# Mutating a minibinder against a Halohasta HalOD1 domain

The target is the HalOD1 output domain-containing protein from Halohasta.

Target sequence: MSHSSNSASDLQSDRGSDDVSYLSDWRMGDSVGTAVVLSVADYTGCHPTDLPLLSTAIDPDALDALLDGPGESVTISFSYAGCELSLSGDGELTIR

Starting binder sequence: SISEEELRKYIKAFLAIIRKLKENGNLDEEKLEEMRSSLYDFIKEYSPELAEEFDKAVDEVLN

The two are predicted to dock like this:
Amino acid sequence: MSHSSNSASDLQSDRGSDDVSYLSDWRMGDSVGTAVVLSVADYTGCHPTDLPLLSTAIDPDALDALLDGPGESVTISFSYAGCELSLSGDGELTIR
Amino acid sequence: SISEEELRKYIKAFLAIIRKLKENGNLDEEKLEEMRSSLYDFIKEYSPELAEEFDKAVDEVLN
Repeated sequence: MSHSSNSASDLQSDRGSDDVSYLSDWRMGDSVGTAVVLSVADYTGCHPTDLPLLSTAIDPDALDALLDGPGESVTISFSYAGCELSLSGDGELTIR
Repeated sequence: SISEEELRKYIKAFLAIIRKLKENGNLDEEKLEEMRSSLYDFIKEYSPELAEEFDKAVDEVLN
């Protein structure tokens, strides 16, 4: 798949097609799980109380434990509420 | 420095994450391999024995 390597420069890609649709910092919330739910709500326009429980998609306590510990380059990726999320140990949360 | 107890906590958390993702049909093989390789290398810097234990534990969750 050569498209990703060639377009990494992103000098003047299509409008808003730099692959990341939403960016936030999960360290700003009370927990990783809270940050995920609030970010998805913001991204989709849904009220947070209308989203499915995060625990049905991924173990939120395990997310906290892992992201609190290993190096900053660890990335956990999963689907939730129809969104594709990526979390990194340095605090980055992205949605596509 | 990181203790063995702390390393085992991280292993346990990773296993819980992949177990849940597998149960939901959300476990992407390419992303899993990237995550497990990164964590394996991290653990190995502290304890090669735990890194091997981690690798086997992941295999058990996948089977």

All structures and all changes in binding described here are computational predictions, and none has been checked by experiment.

## I17W

What does I17W do in the binder's first helix?

Prediction: The mutant scores far below the parent sequence. Binder I17 sits among the target's nonpolar I58, A62, L63 and L66, whereas with tryptophan no reliable bound arrangement emerges. The large, rigid ring probably does not fit that space. I17 stays.

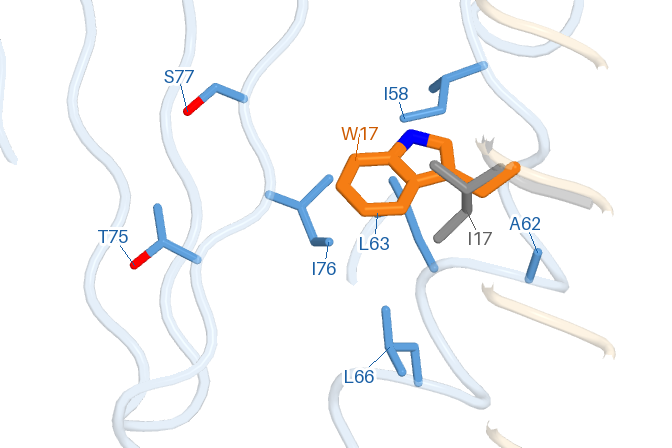
I17W laid onto the parent's pose near target I58, A62, L63 and L66, with the old side chain gray, the new one orange and target residues blue. Here and below, any dashes link polar atoms that lie close in one sampled model; the description keeps to bonds found in a majority of the models.

## A13M/F14I

How does the binder respond to A13M/F14I, also in helix 1?

Prediction: The modelled interaction gets much weaker, and the pair is dropped. Binder A13 lies against target A62 and L66, while F14 only grazes L66. The mutant cannot be placed with confidence, so there are no new contacts to show whether lengthening one side chain or removing the other's ring is responsible.

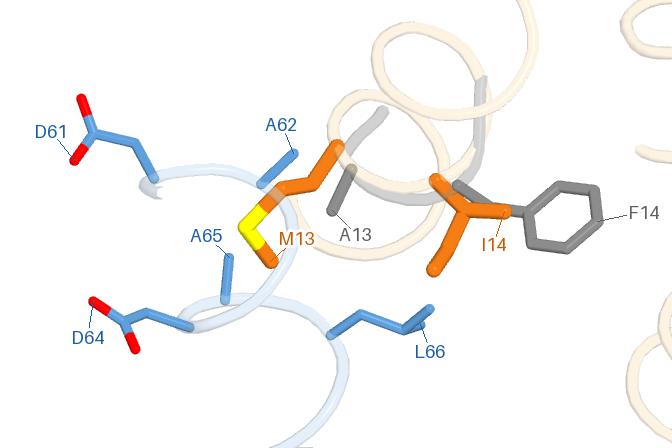
A13M/F14I overlaid on the parent's pose, beside target A62, A65 and L66.

## A16K

What happens with A16K, a lysine in helix 1?

Prediction: The modelled interaction gets stronger, and this mutant becomes the parent sequence. Binder A16 hardly reaches target D59 and A62, but K16 rests against A62. The hydrocarbon part of lysine plausibly covers surface that alanine leaves open. Its positive charge may also suit the nearby D59, although no salt bridge appears here.

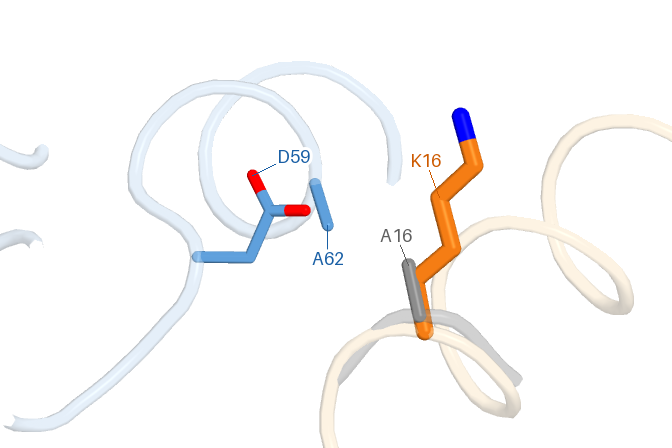
A16K with target D59 and A62.

## M35W/S38N

How does M35W/S38N, in the binder's second helix, compare?

Prediction: It scores below the parent sequence and is set aside. Binder W35 keeps methionine's contacts with the target strand at T75, I76 and S77, and adds a hydrogen bond to the T75 backbone. N38, however, gives up both serine's hydrogen bond to that backbone and its contact with target V74.

Elsewhere, binder Y10 bonds to the backbone of target G71 and binder A13 meets target A65, while binder L21 leaves target F78. The losses seem to outweigh the gains, but the two mutations cannot be judged separately.

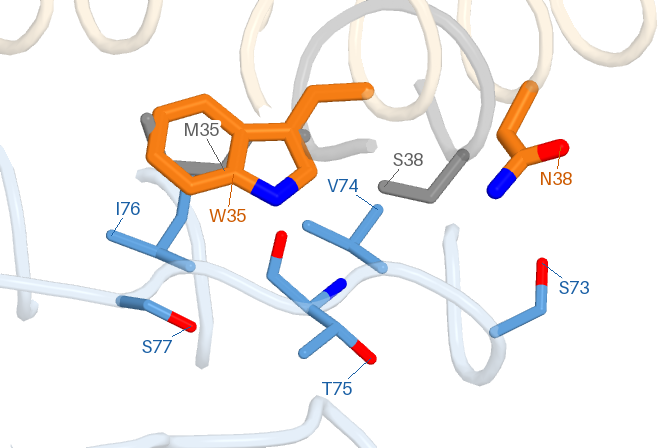
M35W/S38N along target S73 to S77.

## N26T/S37K

What comes of N26T/S37K, which alters a binder loop and helix 2?

Prediction: The mutant scores above the parent sequence and replaces it, so K16, T26 and K37 are all carried forward. Neither mutated position holds a lasting contact with the target, before or after. The contacts do not explain the gain, and neither mutation can take the credit alone.

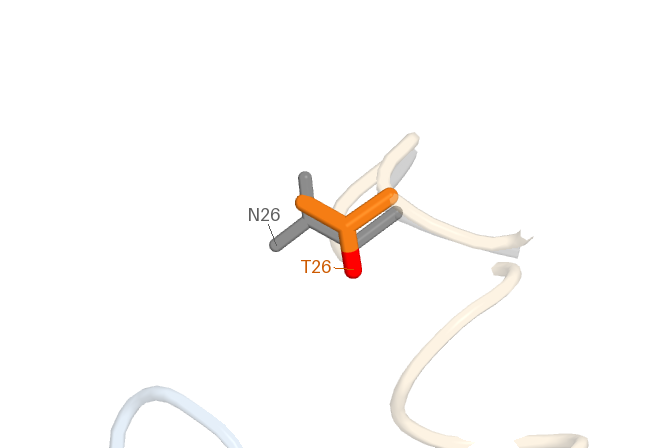
N26T, with no target residue near enough to be drawn.

## I2L

What is the effect of I2L, in the loop at the binder's N-terminus?

Prediction: The modelled interaction is essentially unchanged, and the parent sequence stays. Binder I2 touches target P70, while leucine finds no regular partner. That peripheral contact appears to contribute little.

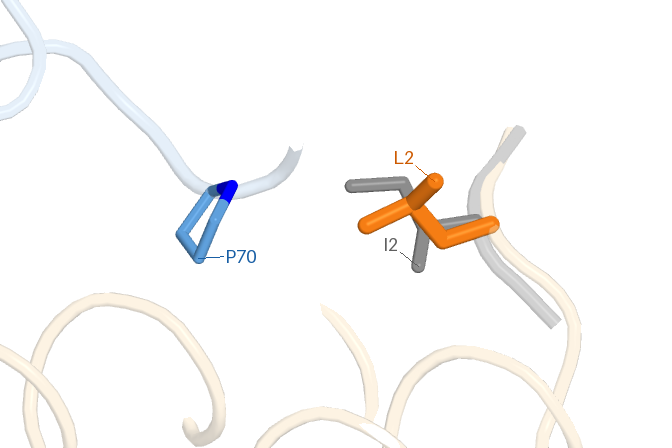
I2L next to target P70.

## Y10W/S38W

How does Y10W/S38W fare, with a tryptophan in each of helices 1 and 2?

Prediction: It falls far below the parent sequence and is discarded. Binder W10 keeps tyrosine's contacts with target G69 and P70 and also reaches L66. W38 spreads over target P70, G71, S73 and V74 but lacks serine's bond to the T75 backbone.

Meanwhile, binder F14, I17 and K20 lose target I76, L63 and I58, respectively. The added bulk around this target loop may pry helix 1 out of position, with neither ring singled out as the cause.

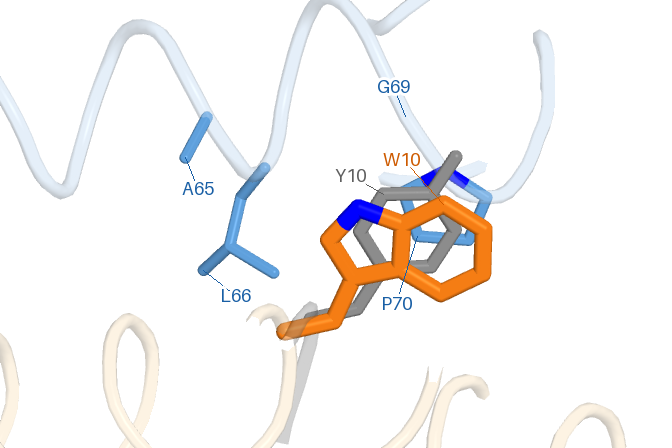
The Y10W mutation near target A65, L66, G69 and P70.

## L21R

What follows from L21R, farther along helix 1?

Prediction: The modelled interaction becomes far weaker, so L21 is retained. The binder's leucine meets the ring of target F78, and with arginine there is no dependable model of the complex. A long, charged side chain is probably a poor replacement in this nonpolar contact.

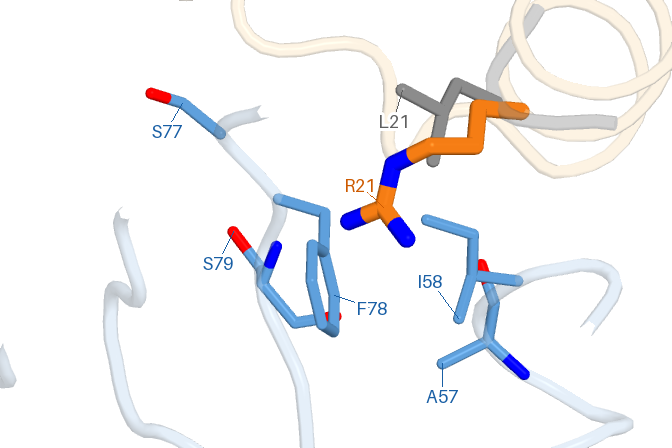
L21R superimposed on the parent's pose, near target A57, I58 and F78.

## F42L

Where does F42L, in helix 2, leave the binder?

Prediction: Below the parent sequence, which is kept. Binder F42 spans P70, G71 and V74 in the target loop, but leucine reaches only G71. Both side chains are hydrophobic, which suggests that the breadth of the flat ring is what matters.

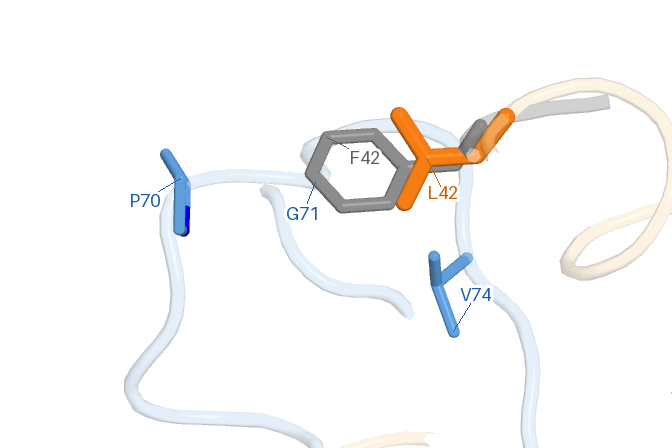
F42L facing target P70, G71 and V74.

## I17Y

What does I17Y do in helix 1?

Prediction: The modelled interaction weakens, and the mutation is not adopted. In the current parent, binder I17 contacts target I58, A62, L63 and I76. Tyrosine keeps I58 and I76, trades A62 and L63 for L66, and hydrogen-bonds to the S77 backbone.

Binder K16 gains target D59, and binder K20 bonds to the backbone of target S55. Yet binder F14 and M35 both lose target I76, and M35 also loses S77. As with tryptophan, a ring seems too bulky here, and the new hydrogen bonds do not compensate.

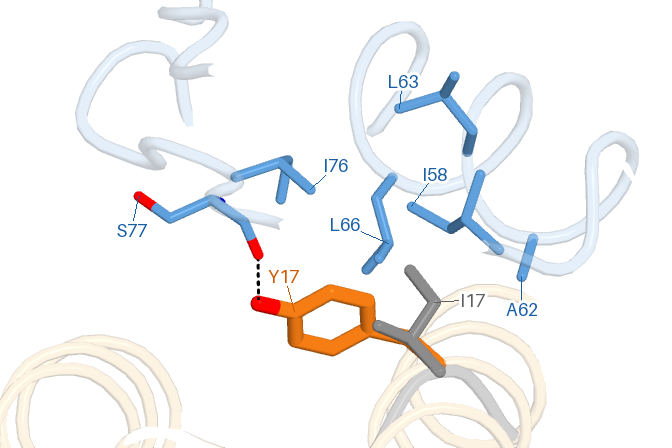
I17Y among target I58, A62, L63, L66, I76 and S77.

## S38H

How does S38H, in helix 2, perform?

Prediction: This mutant scores far below the parent sequence, so serine remains. Binder H38 merely brushes target S73, abandoning both V74 and the hydrogen bond to the T75 backbone. Binder F42 also loses target V74, though binder Y10 gains a bond to the backbone of target G69. Serine's short hydroxyl side chain probably lets the helix approach the target strand more closely than a ring can.

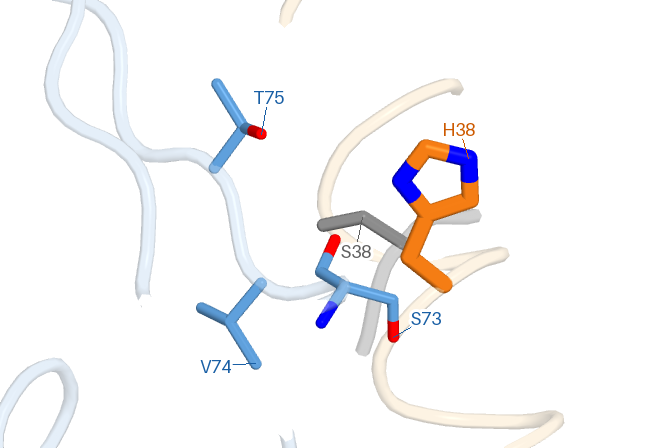
S38H beside target S73, V74 and T75.

## F14I

What happens when F14I is made by itself in helix 1?

Prediction: The modelled interaction gets much weaker, and F14 stays. In this parent, the binder's ring bridges target L66 in a helix and I76 in a strand, whereas isoleucine reaches only L66. Binder I17 swaps target L63 for L66, and binder K20 loses target T56 and I58.

A new salt bridge from binder K16 to target D59 does not rescue the mutant, nor does binder L39 meeting target V74. The ring's reach may help seat the whole helix. This mutation could also account for much of the A13M/F14I result, leaving the effect of A13M unknown.

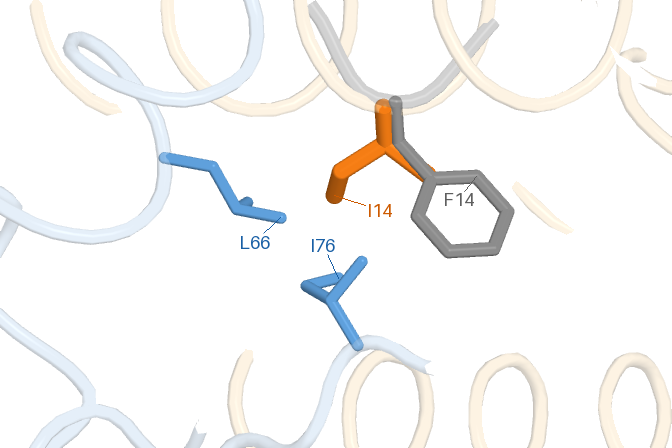
F14I with target L66 and I76.

## N24F

What is the result of N24F, toward the end of helix 1?

Prediction: The mutant scores about level with the parent sequence and is not carried forward. Binder N24 hydrogen-bonds to the backbone of target T56, while phenylalanine instead lies over T56 and A57. Binder K20 loses target T56 and I58. The new nonpolar contact seems roughly to offset what is given up.

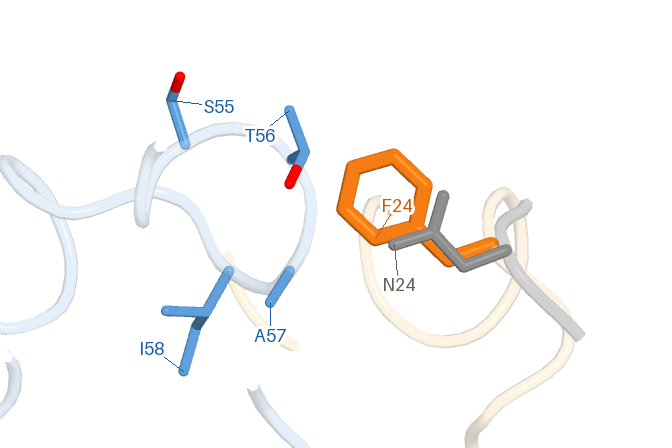
N24F near target S55, T56, A57 and I58.

## Y10W/F42M

How does the binder take Y10W/F42M, in helices 1 and 2?

Prediction: A large drop in the modelled interaction follows, and the pair is rejected. Binder W10 leaves target G69, keeps P70, and adds V74 and L66, including a bond to the L66 backbone. M42 holds P70 but not G71 or V74, covering less than phenylalanine, much as leucine does.

Binder S38 loses target V74 and its T75 hydrogen bond, and target L66 gains binder I17 but loses binder L39. Helix 2 appears to slip, although the blame cannot be divided between the mutations.

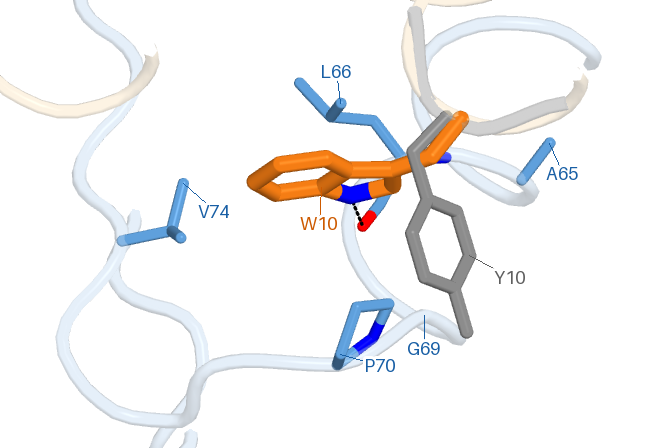
The Y10W mutation with target L66, G69, P70 and V74.

## I2W/S38F

What does I2W/S38F bring to the N-terminal loop and helix 2?

Prediction: The mutant lands far below the parent sequence and is left behind. Binder W2 adds target G69 to the P70 contact. F38 still touches target V74 but has no hydroxyl to bond with T75.

Binder Y10 and I17 gain target L66, and binder M35 gains target V74, but binder F14, K20 and M35 lose target I76, I58 and S77, respectively. Crowding at position 38 would agree with S38H, though W2 may contribute.

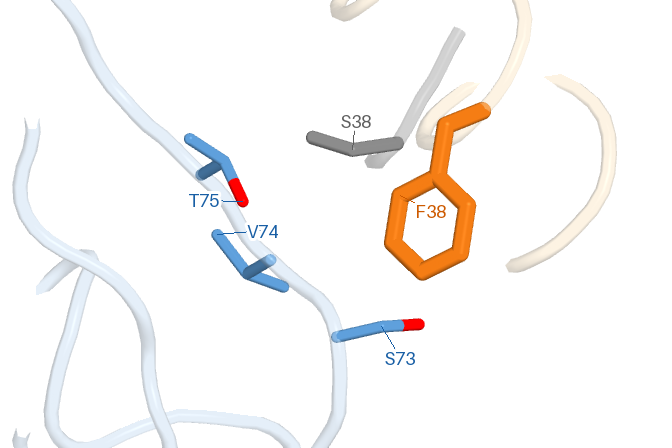
The S38F mutation against target S73, V74 and T75.

## K16M/L21V

How does K16M/L21V, both in helix 1, turn out?

Prediction: The modelled interaction is far weaker, so the parent sequence stands. Binder M16 only skims target D59 and A62, losing lysine's firmer contact with A62. The shorter V21 no longer reaches target F78 and just grazes A57. Binder F14 and I17 both lose target I76, and I17 also loses L63. Either mutation, or both, could be loosening the hydrophobic center of the interface.

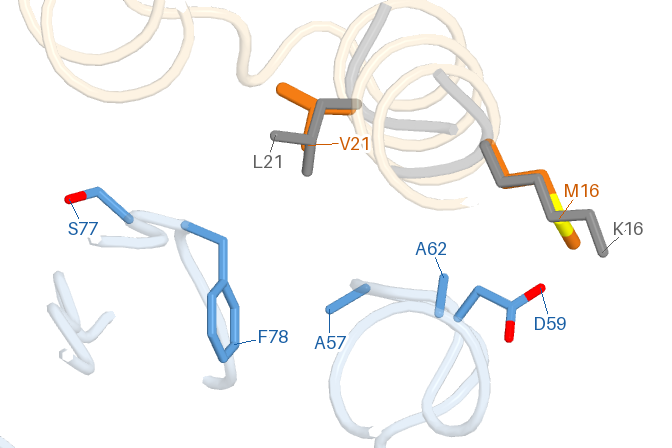
K16M/L21V near target A57, D59, A62 and F78.

## E34P/S38Y

What does E34P/S38Y do in helix 2?

Prediction: It scores below the parent sequence and is not kept. Binder E34 has a marginal contact with target T75 that proline lacks, and proline can also distort a helix. Y38 lies against target S73 and V74 without bonding to the T75 backbone.

Binder M35 picks up target L66 and V74, and binder L39 picks up target P70, while binder F14 loses target I76 and binder I17 loses target L63 and I76. The binder seems to shift, through either mutation or both.

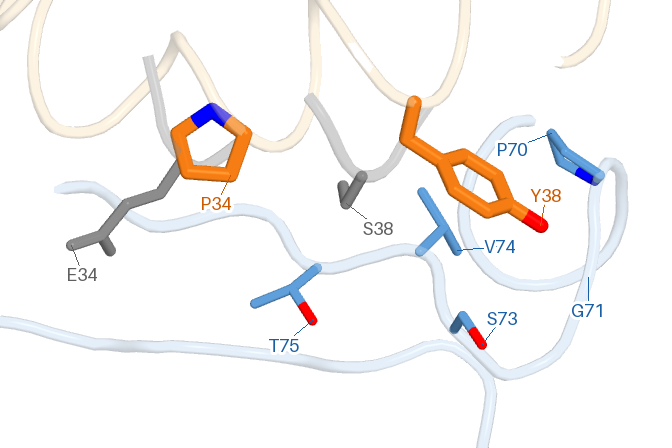
E34P/S38Y beside target P70, G71, S73, V74 and T75.

## K31N

What is the outcome of K31N, in helix 2?

Prediction: The modelled interaction holds about steady, and the parent sequence is retained. Lysine and asparagine at this binder position both touch target S77, so neither the extra length nor the positive charge appears essential.

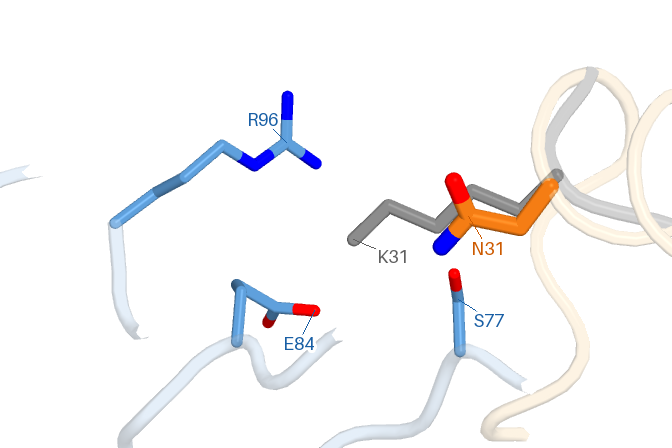
K31N with target S77, E84 and R96.

## The final design

The best design overall is A16K/N26T/S37K, which is predicted to bind more strongly than the starting binder.

Final binder sequence: SISEEELRKYIKAFLKIIRKLKENGTLDEEKLEEMRKSLYDFIKEYSPELAEEFDKAVDEVLN

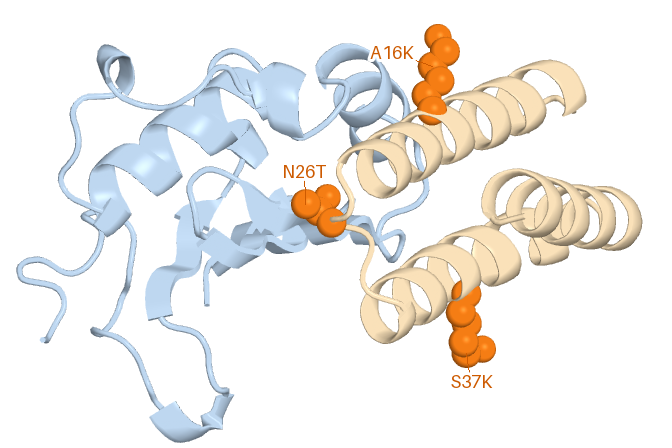
The final complex, with the target pale blue, the binder pale orange and the side chains that differ from the start as orange spheres.

## What does this target want from a binder?

The predictions favor a closely fitted hydrophobic center on binder helix 1. F14 supplies a ring bridging target L66 and I76, I17 a compact branched side chain among target I58, A62, L63 and I76, and L21 a nonpolar side chain long enough for target F78. Beside them, lysine is preferred to alanine at binder position 16, against target A62.

On binder helix 2, the models favor a small hydrogen-bonding S38 at the target's T75 backbone and a broad F42 ring over target P70, G71 and V74. Every mutant replacing S38 loses its hydrogen bond and scores below its parent, although only histidine is tested alone.

Binder Y10 on target G69 and P70, and binder M35 on target I76 and S77, are reasonable to keep, but their replacements appear only in pairs. Binder positions 2, 24 and 31 each tolerate a substitution, and T26 and K37 help as a pair for reasons the contacts do not reveal.

The predictions argue against rings at binder positions 17 and 38, smaller side chains at 14 and 42, and arginine at 21. Extra contacts or hydrogen bonds repeatedly fail to improve the modelled interaction when they come at the cost of the existing fit.